The target was a GAF domain-containing protein from Pseudonocardia.

Target sequence: MTTTDQTPIAAPDPLGAALATVVAEGDAHSVRRIGEACLAALPTTRVAITVRTGDGRRESVWACDEAARDLDGLQFRLGEGPCLDAFAGPDPVHVPDLAEVPPHRWPVFAGAALRSGVRAVHAFPLHVGALTVGILALYRDEPGELAPEDLAGARRAADAVLWTLLARRGDGPAVGR

Starting design, a 66-residue minibinder: MSRVLRENLEGLKRILKIIEVNGAAKTEEDRRIAERIKRRVEAGDLTEKESVEAQQELVDILLRSN

Folding the sequences together gives this model.
Amino acid sequence: MTTTDQTPIAAPDPLGAALATVVAEGDAHSVRRIGEACLAALPTTRVAITVRTGDGRRESVWACDEAARDLDGLQFRLGEGPCLDAFAGPDPVHVPDLAEVPPHRWPVFAGAALRSGVRAVHAFPLHVGALTVGILALYRDEPGELAPEDLAGARRAADAVLWTLLARRGDGPAVGR
Amino acid sequence: MSRVLRENLEGLKRILKIIEVNGAAKTEEDRRIAERIKRRVEAGDLTEKESVEAQQELVDILLRSN
Repeated sequence: MTTTDQTPIAAPDPLGAALATVVAEGDAHSVRRIGEACLAALPTTRVAITVRTGDGRRESVWACDEAARDLDGLQFRLGEGPCLDAFAGPDPVHVPDLAEVPPHRWPVFAGAALRSGVRAVHAFPLHVGALTVGILALYRDEPGELAPEDLAGARRAADAVLWTLLARRGDGPAVGR
Repeated sequence: MSRVLRENLEGLKRILKIIEVNGAAKTEEDRRIAERIKRRVEAGDLTEKESVEAQQELVDILLRSN
């Protein structure tokens, strides 16, 4: 008689509200606003967004600071890391504690990230069906898994970033600023 | 009908719409690619592997238009 099937967004959802506002406005700063909303609403220290360009290279489209941009860039230059692994499949890669990863999994990246203070990494693919075109990366200075609400929010944010980037016109705003 | 194929076809339709609205296929080659994929989506004759390849081709058109 009583149904327990409830949508997970019954409680106040600041990330969902921020994403809805960004989608409604849809402008040159939308990716930045999504990244900032993630930083504000999720248990993360740093946020970075990297996408594949039309010529197959990787480009940082936004990062909250240079350290976040460097963490993304290092993985793609090395050819190893949680973001690179997330590019291979449609599922996120969750690393609750880099200090507990087997030493050979990401031998250069894990050491460099730990030295910079990063403990947890959650990499969310920006994907259309089976095709991944980018990554939304969450870096945290404390170990931890994402709670279900935060996982769902990060997946929605990755989807919003994806479609914002794909819907952008060729004469779009100055991304290089 | 595969769940993956259905999701890929939905993505292709959405990307094709964006390409049309934005005029993202700027070269004759890109216009030809988009039209070929559109016809195959409408005809329903893409395999799962072909749908992934088509997604990559259309996404590349969008990314080149930036």

All the structures and binding outcomes here came from computation, and none was measured.

## Mutant 1: R14A

Arg14, on the binder's first helix, lay against the target's Trp163. The replacement R14A cut it back to a methyl group.

For this mutant, predicted affinity declined steeply, and no reliable bound structure emerged. Arginine can lay both its long chain and its flat, charged tip over an aromatic ring, and alanine probably left Trp163 uncovered. The starting design remained the incumbent, the best design so far.

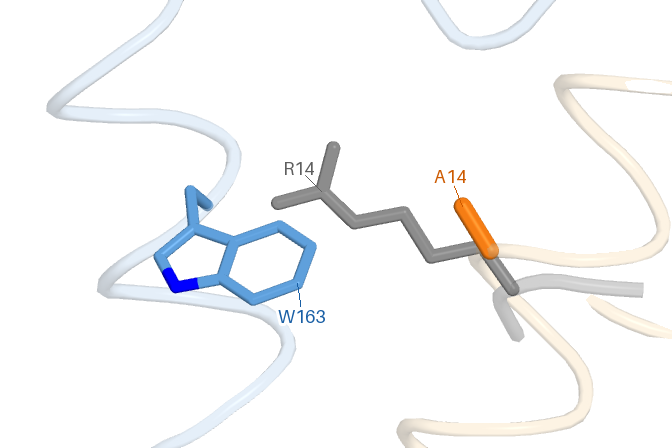
R14A beside the target's Trp163, with the old side chain in gray, the new one in orange and target residues in blue. The close-ups each come from a single predicted structure, whose polar contacts are dashed; only those that persist from model to model count as bonds in the text.

## Mutant 2: R14L, N22W and L62M

Three binder residues changed together. Arg14 had covered Trp163, Asn22 on the same helix had hydrogen-bonded to the backbone of the target's Ala167 and rested against Arg169, and Leu62 on the third helix had met the target's Leu166.

With R14L, N22W and L62M installed, the binder was predicted to be far inferior, and its placement became uncertain. Tryptophan could hardly copy a small amide's hydrogen bond, but any of the three might have been responsible.

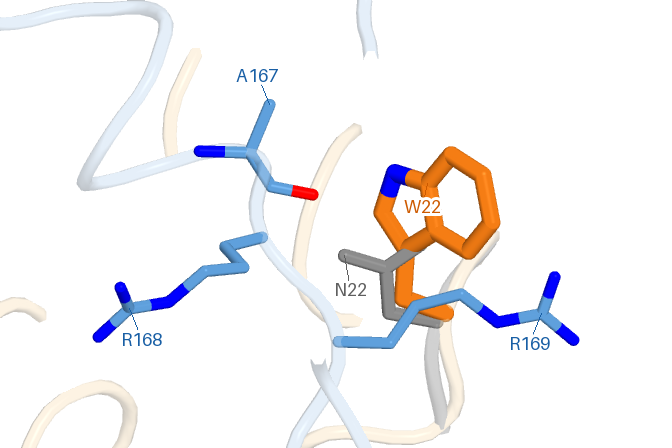
N22W near the target's Ala167, Arg168 and Arg169, with the mutant laid onto the earlier design's pose.

## Mutant 3: Q55A, V59A and R64A

These replacements all lay on the binder's third helix. Gln55 had hydrogen-bonded to the backbone of the target's Val128 and leaned on Val128 and Leu131. Val59 had sat against Leu131 and Val133, while Arg64 only grazed Gly54.

The model suggested that the three alanines severely hindered recognition, leaving no dependable pose. Stripping side chains from a hydrophobic patch was a plausible cause, though their separate costs were unknown.

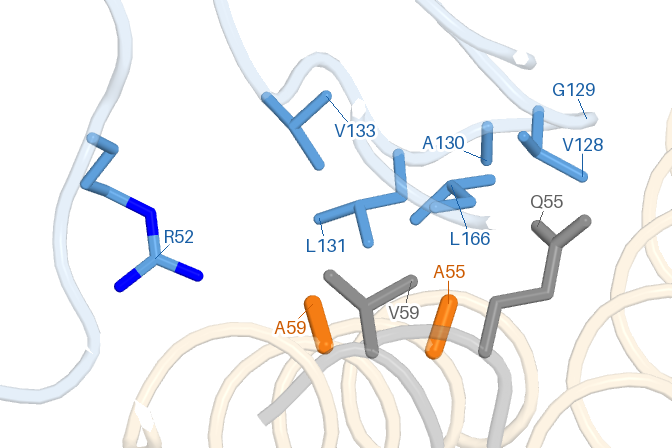
V59A and Q55A among target residues including Val128, Leu131 and Val133.

## Mutant 4: R14M

R14M swapped the arginine over the target's Trp163 for another long, flexible side chain, this one uncharged.

The short version: likely much worse binding, with no trustworthy complex to inspect. Since both methionine and alanine fell short, reach alone seemed insufficient. Arginine's charge or flat tip may have mattered too.

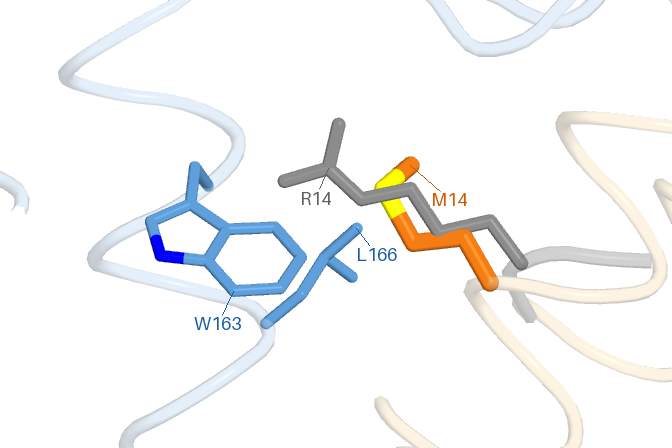
R14M with the target's Trp163 and Leu166.

## Mutant 5: N22G, L62F and S65Q

N22G removed the side chain that bonded to the target's Ala167 backbone, L62F put a ring where leucine had met Leu166, and S65Q lengthened a third-helix residue that brushed Gly170.

With these in place, predicted binding fell sharply, and the binder had no settled position. Glycine tends to loosen helices and phenylalanine can crowd a leucine's space, but neither effect was tested alone.

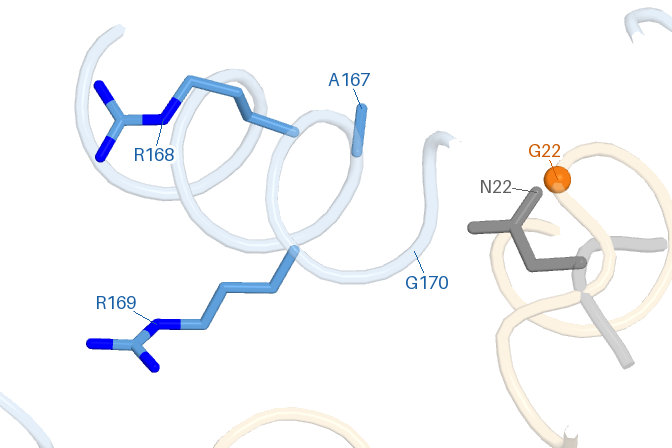
N22G beside the target's Ala167, Arg168, Arg169 and Gly170.

## Mutant 6: L63I

Leu63, on the binder's third helix, rested on the target's Thr53. L63I kept its size and moved its branch closer to the backbone.

In the prediction, the mutant engaged the target worse than the incumbent did, and its pose was doubtful. Isoleucine's early branch suits a helix less well and may have altered the fit against Thr53.

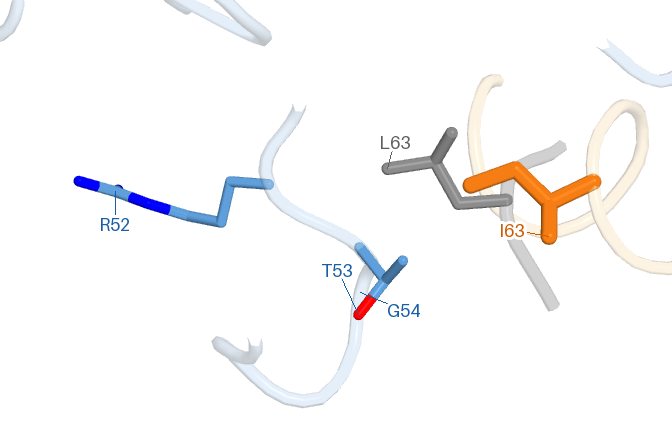
L63I near the target's Arg52, Thr53 and Gly54.

## Mutant 7: S65A

S65A took the hydroxyl off the binder's Ser65, which only skimmed the target's Gly170.

Computed affinity held roughly steady, and the incumbent stayed. Ala65 lightly touched Gly170 and Asp171, while the binder's Ile15 lost its contact with Val128. The hydroxyl apparently contributed little at this edge of the interface.

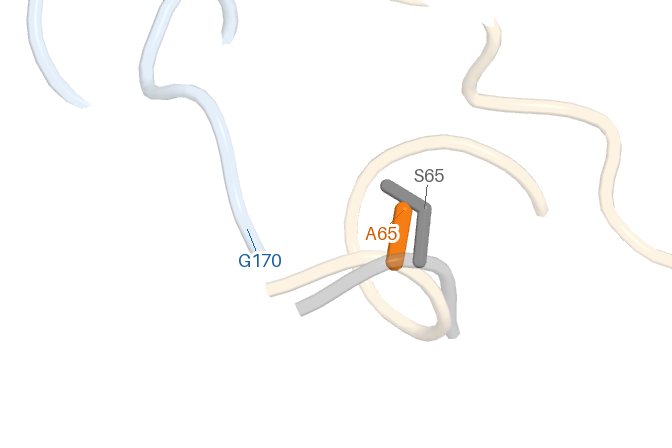
S65A next to the target's Gly170.

## Mutant 8: R14Q, V52A and S65T

R14Q put a neutral amide in place of the arginine on Trp163. V52A and S65T changed two third-helix residues that had only faint contact with the target's Ala130 and Gly170, respectively.

This combination was expected to make a far poorer binder and gave no credible pose. Earlier results made the loss of Arg14 the leading suspect, without clearing the other two replacements.

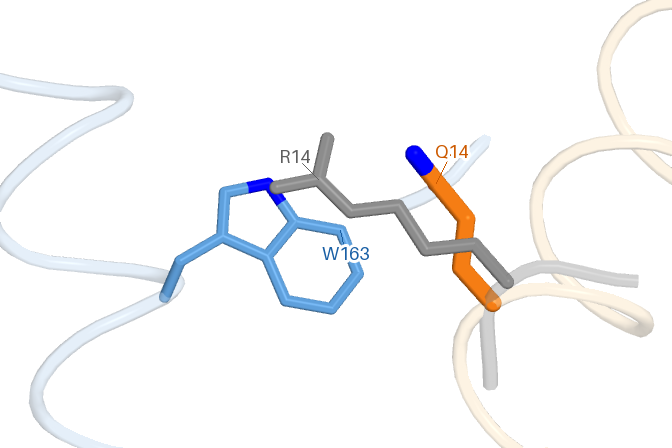
R14Q beside the target's Trp163.

## Mutant 9: N22Q

N22Q kept the amide that bonded to the target's Ala167 backbone and lay beside Arg169, but added one carbon to its stalk.

The model suggested that this hindered recognition, and the bound arrangement was unresolved. Hydrogen bonds are sensitive to distance and angle, so glutamine may have overshot a partner that asparagine reached comfortably.

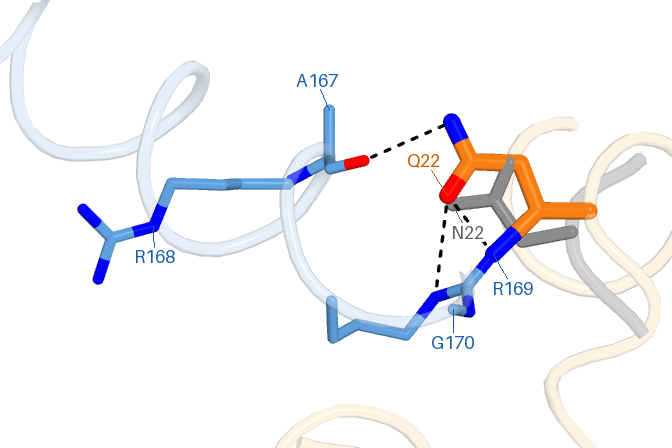
N22Q near the target's Ala167, Arg168, Arg169 and Gly170.

## Mutant 10: N66Q

N66Q lengthened the binder's last residue by one carbon. Asn66, just beyond the third helix, had made only glancing contact with the target's Arg168, Arg169 and Gly170.

In brief: likely much better binding. Gln66 hydrogen-bonded to the backbones of Leu165 and Arg168 and also rested against Arg168. The extra reach probably let the amide find backbone groups left available where the target's helix ended. This mutant became the incumbent.

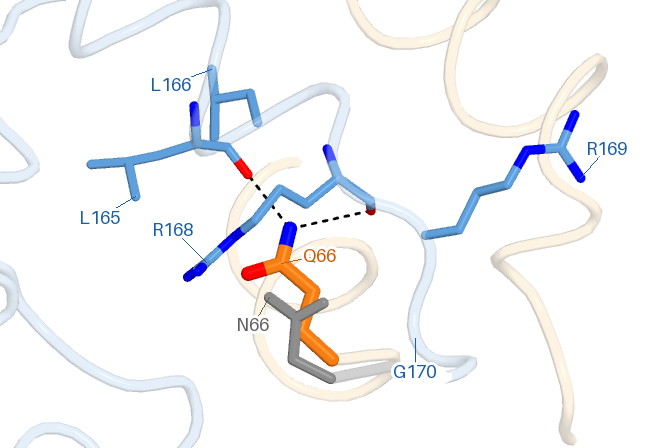
N66Q among target residues including Leu165, Arg168 and Gly170.

## Mutant 11: N8H

Asn8, on the binder's first helix, hydrogen-bonded to the backbone of Ala130 in a target loop. N8H exchanged its amide for an imidazole ring.

With histidine in place, predicted binding dropped a long way, and no convincing pose remained. Histidine can form hydrogen bonds, but its bulkier ring may not have met this backbone at a usable angle.

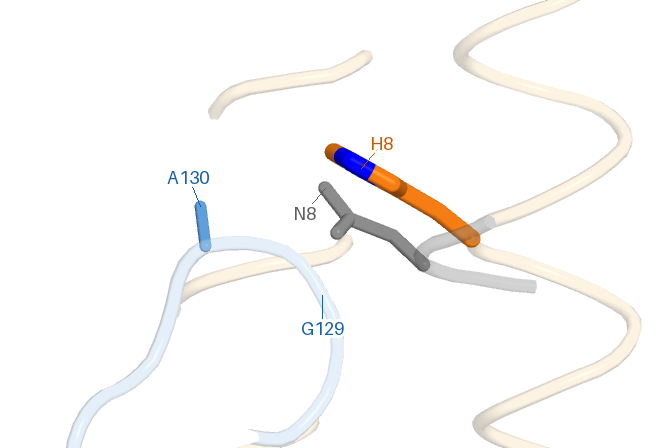
N8H by the target's Gly129 and Ala130, with the mutant laid onto the earlier design's pose.

## Mutant 12: Q56Y

In the incumbent, Gln56 on the third helix barely reached the target's Arg52 and Leu131. Q56Y gave it a large aromatic side chain.

The mutant was modelled as engaging the target less well than the incumbent. Tyr56 did settle against Leu131, so the contacts did not explain the decline.

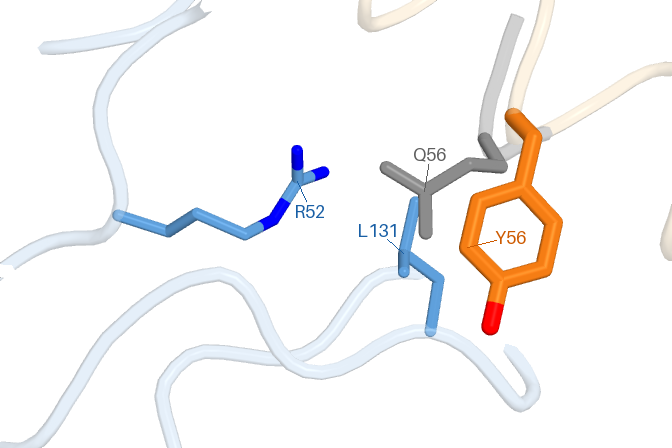
Q56Y with the target's Arg52 and Leu131.

## Mutant 13: R3P, I15M and S65A

R3P changed a residue at the start of the binder's first helix that had no lasting target contact. I15M replaced an isoleucine lying against the target's Val128 and Trp163, and S65A again trimmed the serine near Gly170.

Predicted affinity improved greatly, and all three replacements entered the incumbent. Met15 lay against Trp163 and Leu166, Pro3 made no steady contact, and Ala65 still just brushed Gly170.

The third helix's contacts changed as well. Gln56 came to rest on the target's Gly54, and Asp60 traded its salt bridge with Arg52 for a hydrogen bond to the Gly54 backbone. Leu63 switched from Thr53 to Leu165, and Val59 lost Leu131.

Flexible methionine may have fitted the hydrophobic surface better, and proline is often comfortable at the start of a helix. S65A had been neutral earlier, but no single replacement could be credited.

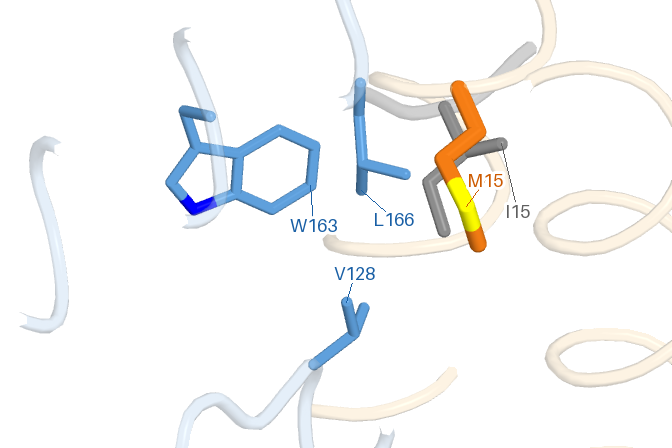
I15M with the target's Val128, Trp163 and Leu166.

## Mutant 14: I18V, D60E and Q66M

I18V shortened a first-helix residue lying on the target's Trp163 and Ala167. D60E lengthened the acid bonded to the Gly54 backbone, and Q66M removed the amide bonded to Arg168 and the Leu165 backbone.

With all three installed, the binder was predicted to be much weaker, and its pose shifted. Val18 kept only Ala167, Glu60 formed a salt bridge with Arg52, and Met66 merely grazed Val51. Val59 regained Leu131, but Asn8 and Gln55 lost their bonds to the target's backbone, and Gln55 also left Leu131. The salt bridge apparently could not offset so many lost anchors, though the blame could not be divided.

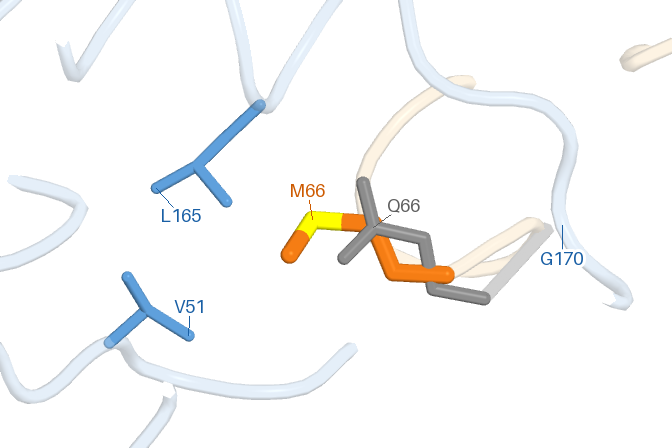
Q66M near the target's Val51, Leu165 and Gly170, with the old binder laid onto the new pose.

## Mutant 15: L62W

L62W put the largest side chain where the binder's Leu62 nestled against the target's Leu166.

The model suggested that this badly impaired recognition, and it could not place the binder with confidence. Tryptophan was probably too bulky for the space. The earlier methionine and phenylalanine mutants were consistent with a preference for leucine, although both carried other changes.

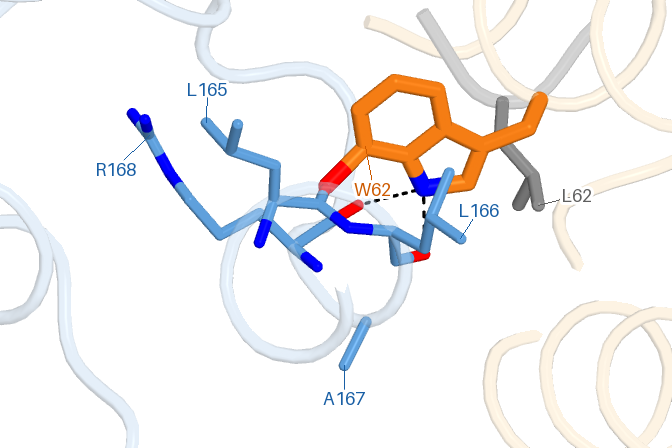
L62W beside the target's Leu165, Leu166, Ala167 and Arg168.

## Mutant 16: Q55M

Q55M gave the binder a nonpolar residue of similar length where Gln55 had bonded to the target's Val128 backbone and leaned on Val128 and Leu131.

The short version: likely better binding. Met55 kept both packing contacts without the hydrogen bond, while Gln66 stopped packing against Arg168. On this greasy patch, hydrophobic cover seemed worth more than an amide that had to shed water to bind. The replacement joined the incumbent.

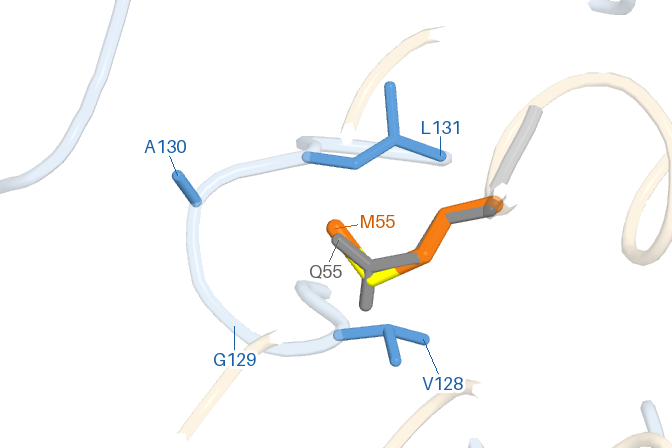
Q55M with the target's Val128, Gly129, Ala130 and Leu131.

## Mutant 17: R14F

R14F offered the target's Trp163 an aromatic partner in place of the binder's arginine.

With phenylalanine there, computed binding fell far below the incumbent's. Phe14 did contact Trp163, but the binder's Met15 and Ile18 both lost their hold on it. Ile18 picked up Leu166, and Gln66 packed on Arg168 again. Arginine may have been unusually able to cover the tryptophan while letting its neighbors share it.

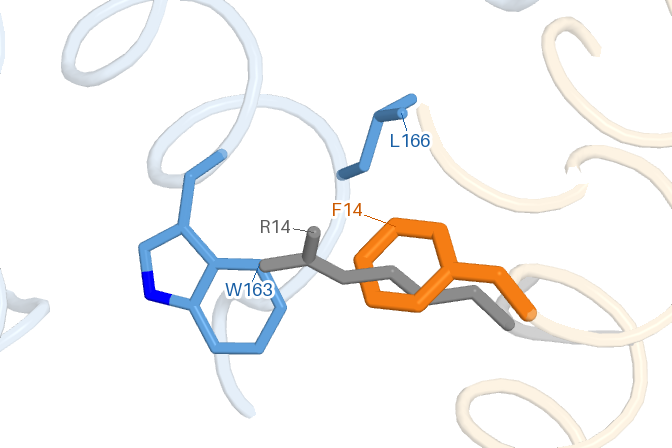
R14F with the target's Trp163 and Leu166.

## What the target wanted

The best design was mutant 16, which carried R3P, I15M, Q55M, S65A and N66Q. It was predicted to bind far better than the starting design, with a confidently modelled interface.

Final sequence: MSPVLRENLEGLKRMLKIIEVNGAAKTEEDRRIAERIKRRVEAGDLTEKESVEAMQELVDILLRAQ

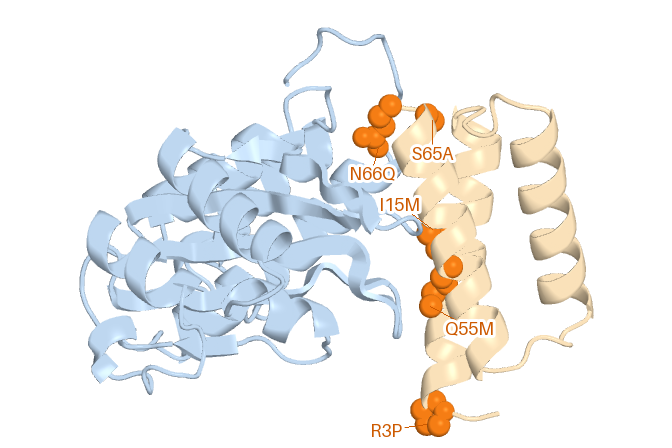
The final complex, with the target in pale blue, the binder in pale orange and side chains that differ from the start as orange spheres.

The predictions favored a binder that surrounded the target's Trp163 with Arg14, Met15 and Ile18, and covered the nearby hydrophobic surface with medium-sized nonpolar side chains. Met55 lay on the target's Val128 and Leu131, Val59 on Val133, Leu62 on Leu166 and Leu63 on Leu165, with Gln56 resting against Gly54 and Leu131.

Around that core, they favored polar groups of just the right length to reach the target's backbone: Asn8 for Ala130, Asn22 for Ala167 and Gln66 for Leu165, with a further bond to Arg168. Asp60 bonded to Gly54, though its value was never isolated. Position 65 accepted either serine or alanine.

The predictions argued against giving up Arg14, introducing rings at binder positions 8, 56 or 62, lengthening Asn22, or moving the branch of Leu63. Added bulk or an added contact was not enough, and the favored side chains were those whose length, shape and polarity matched the patch of target in front of them.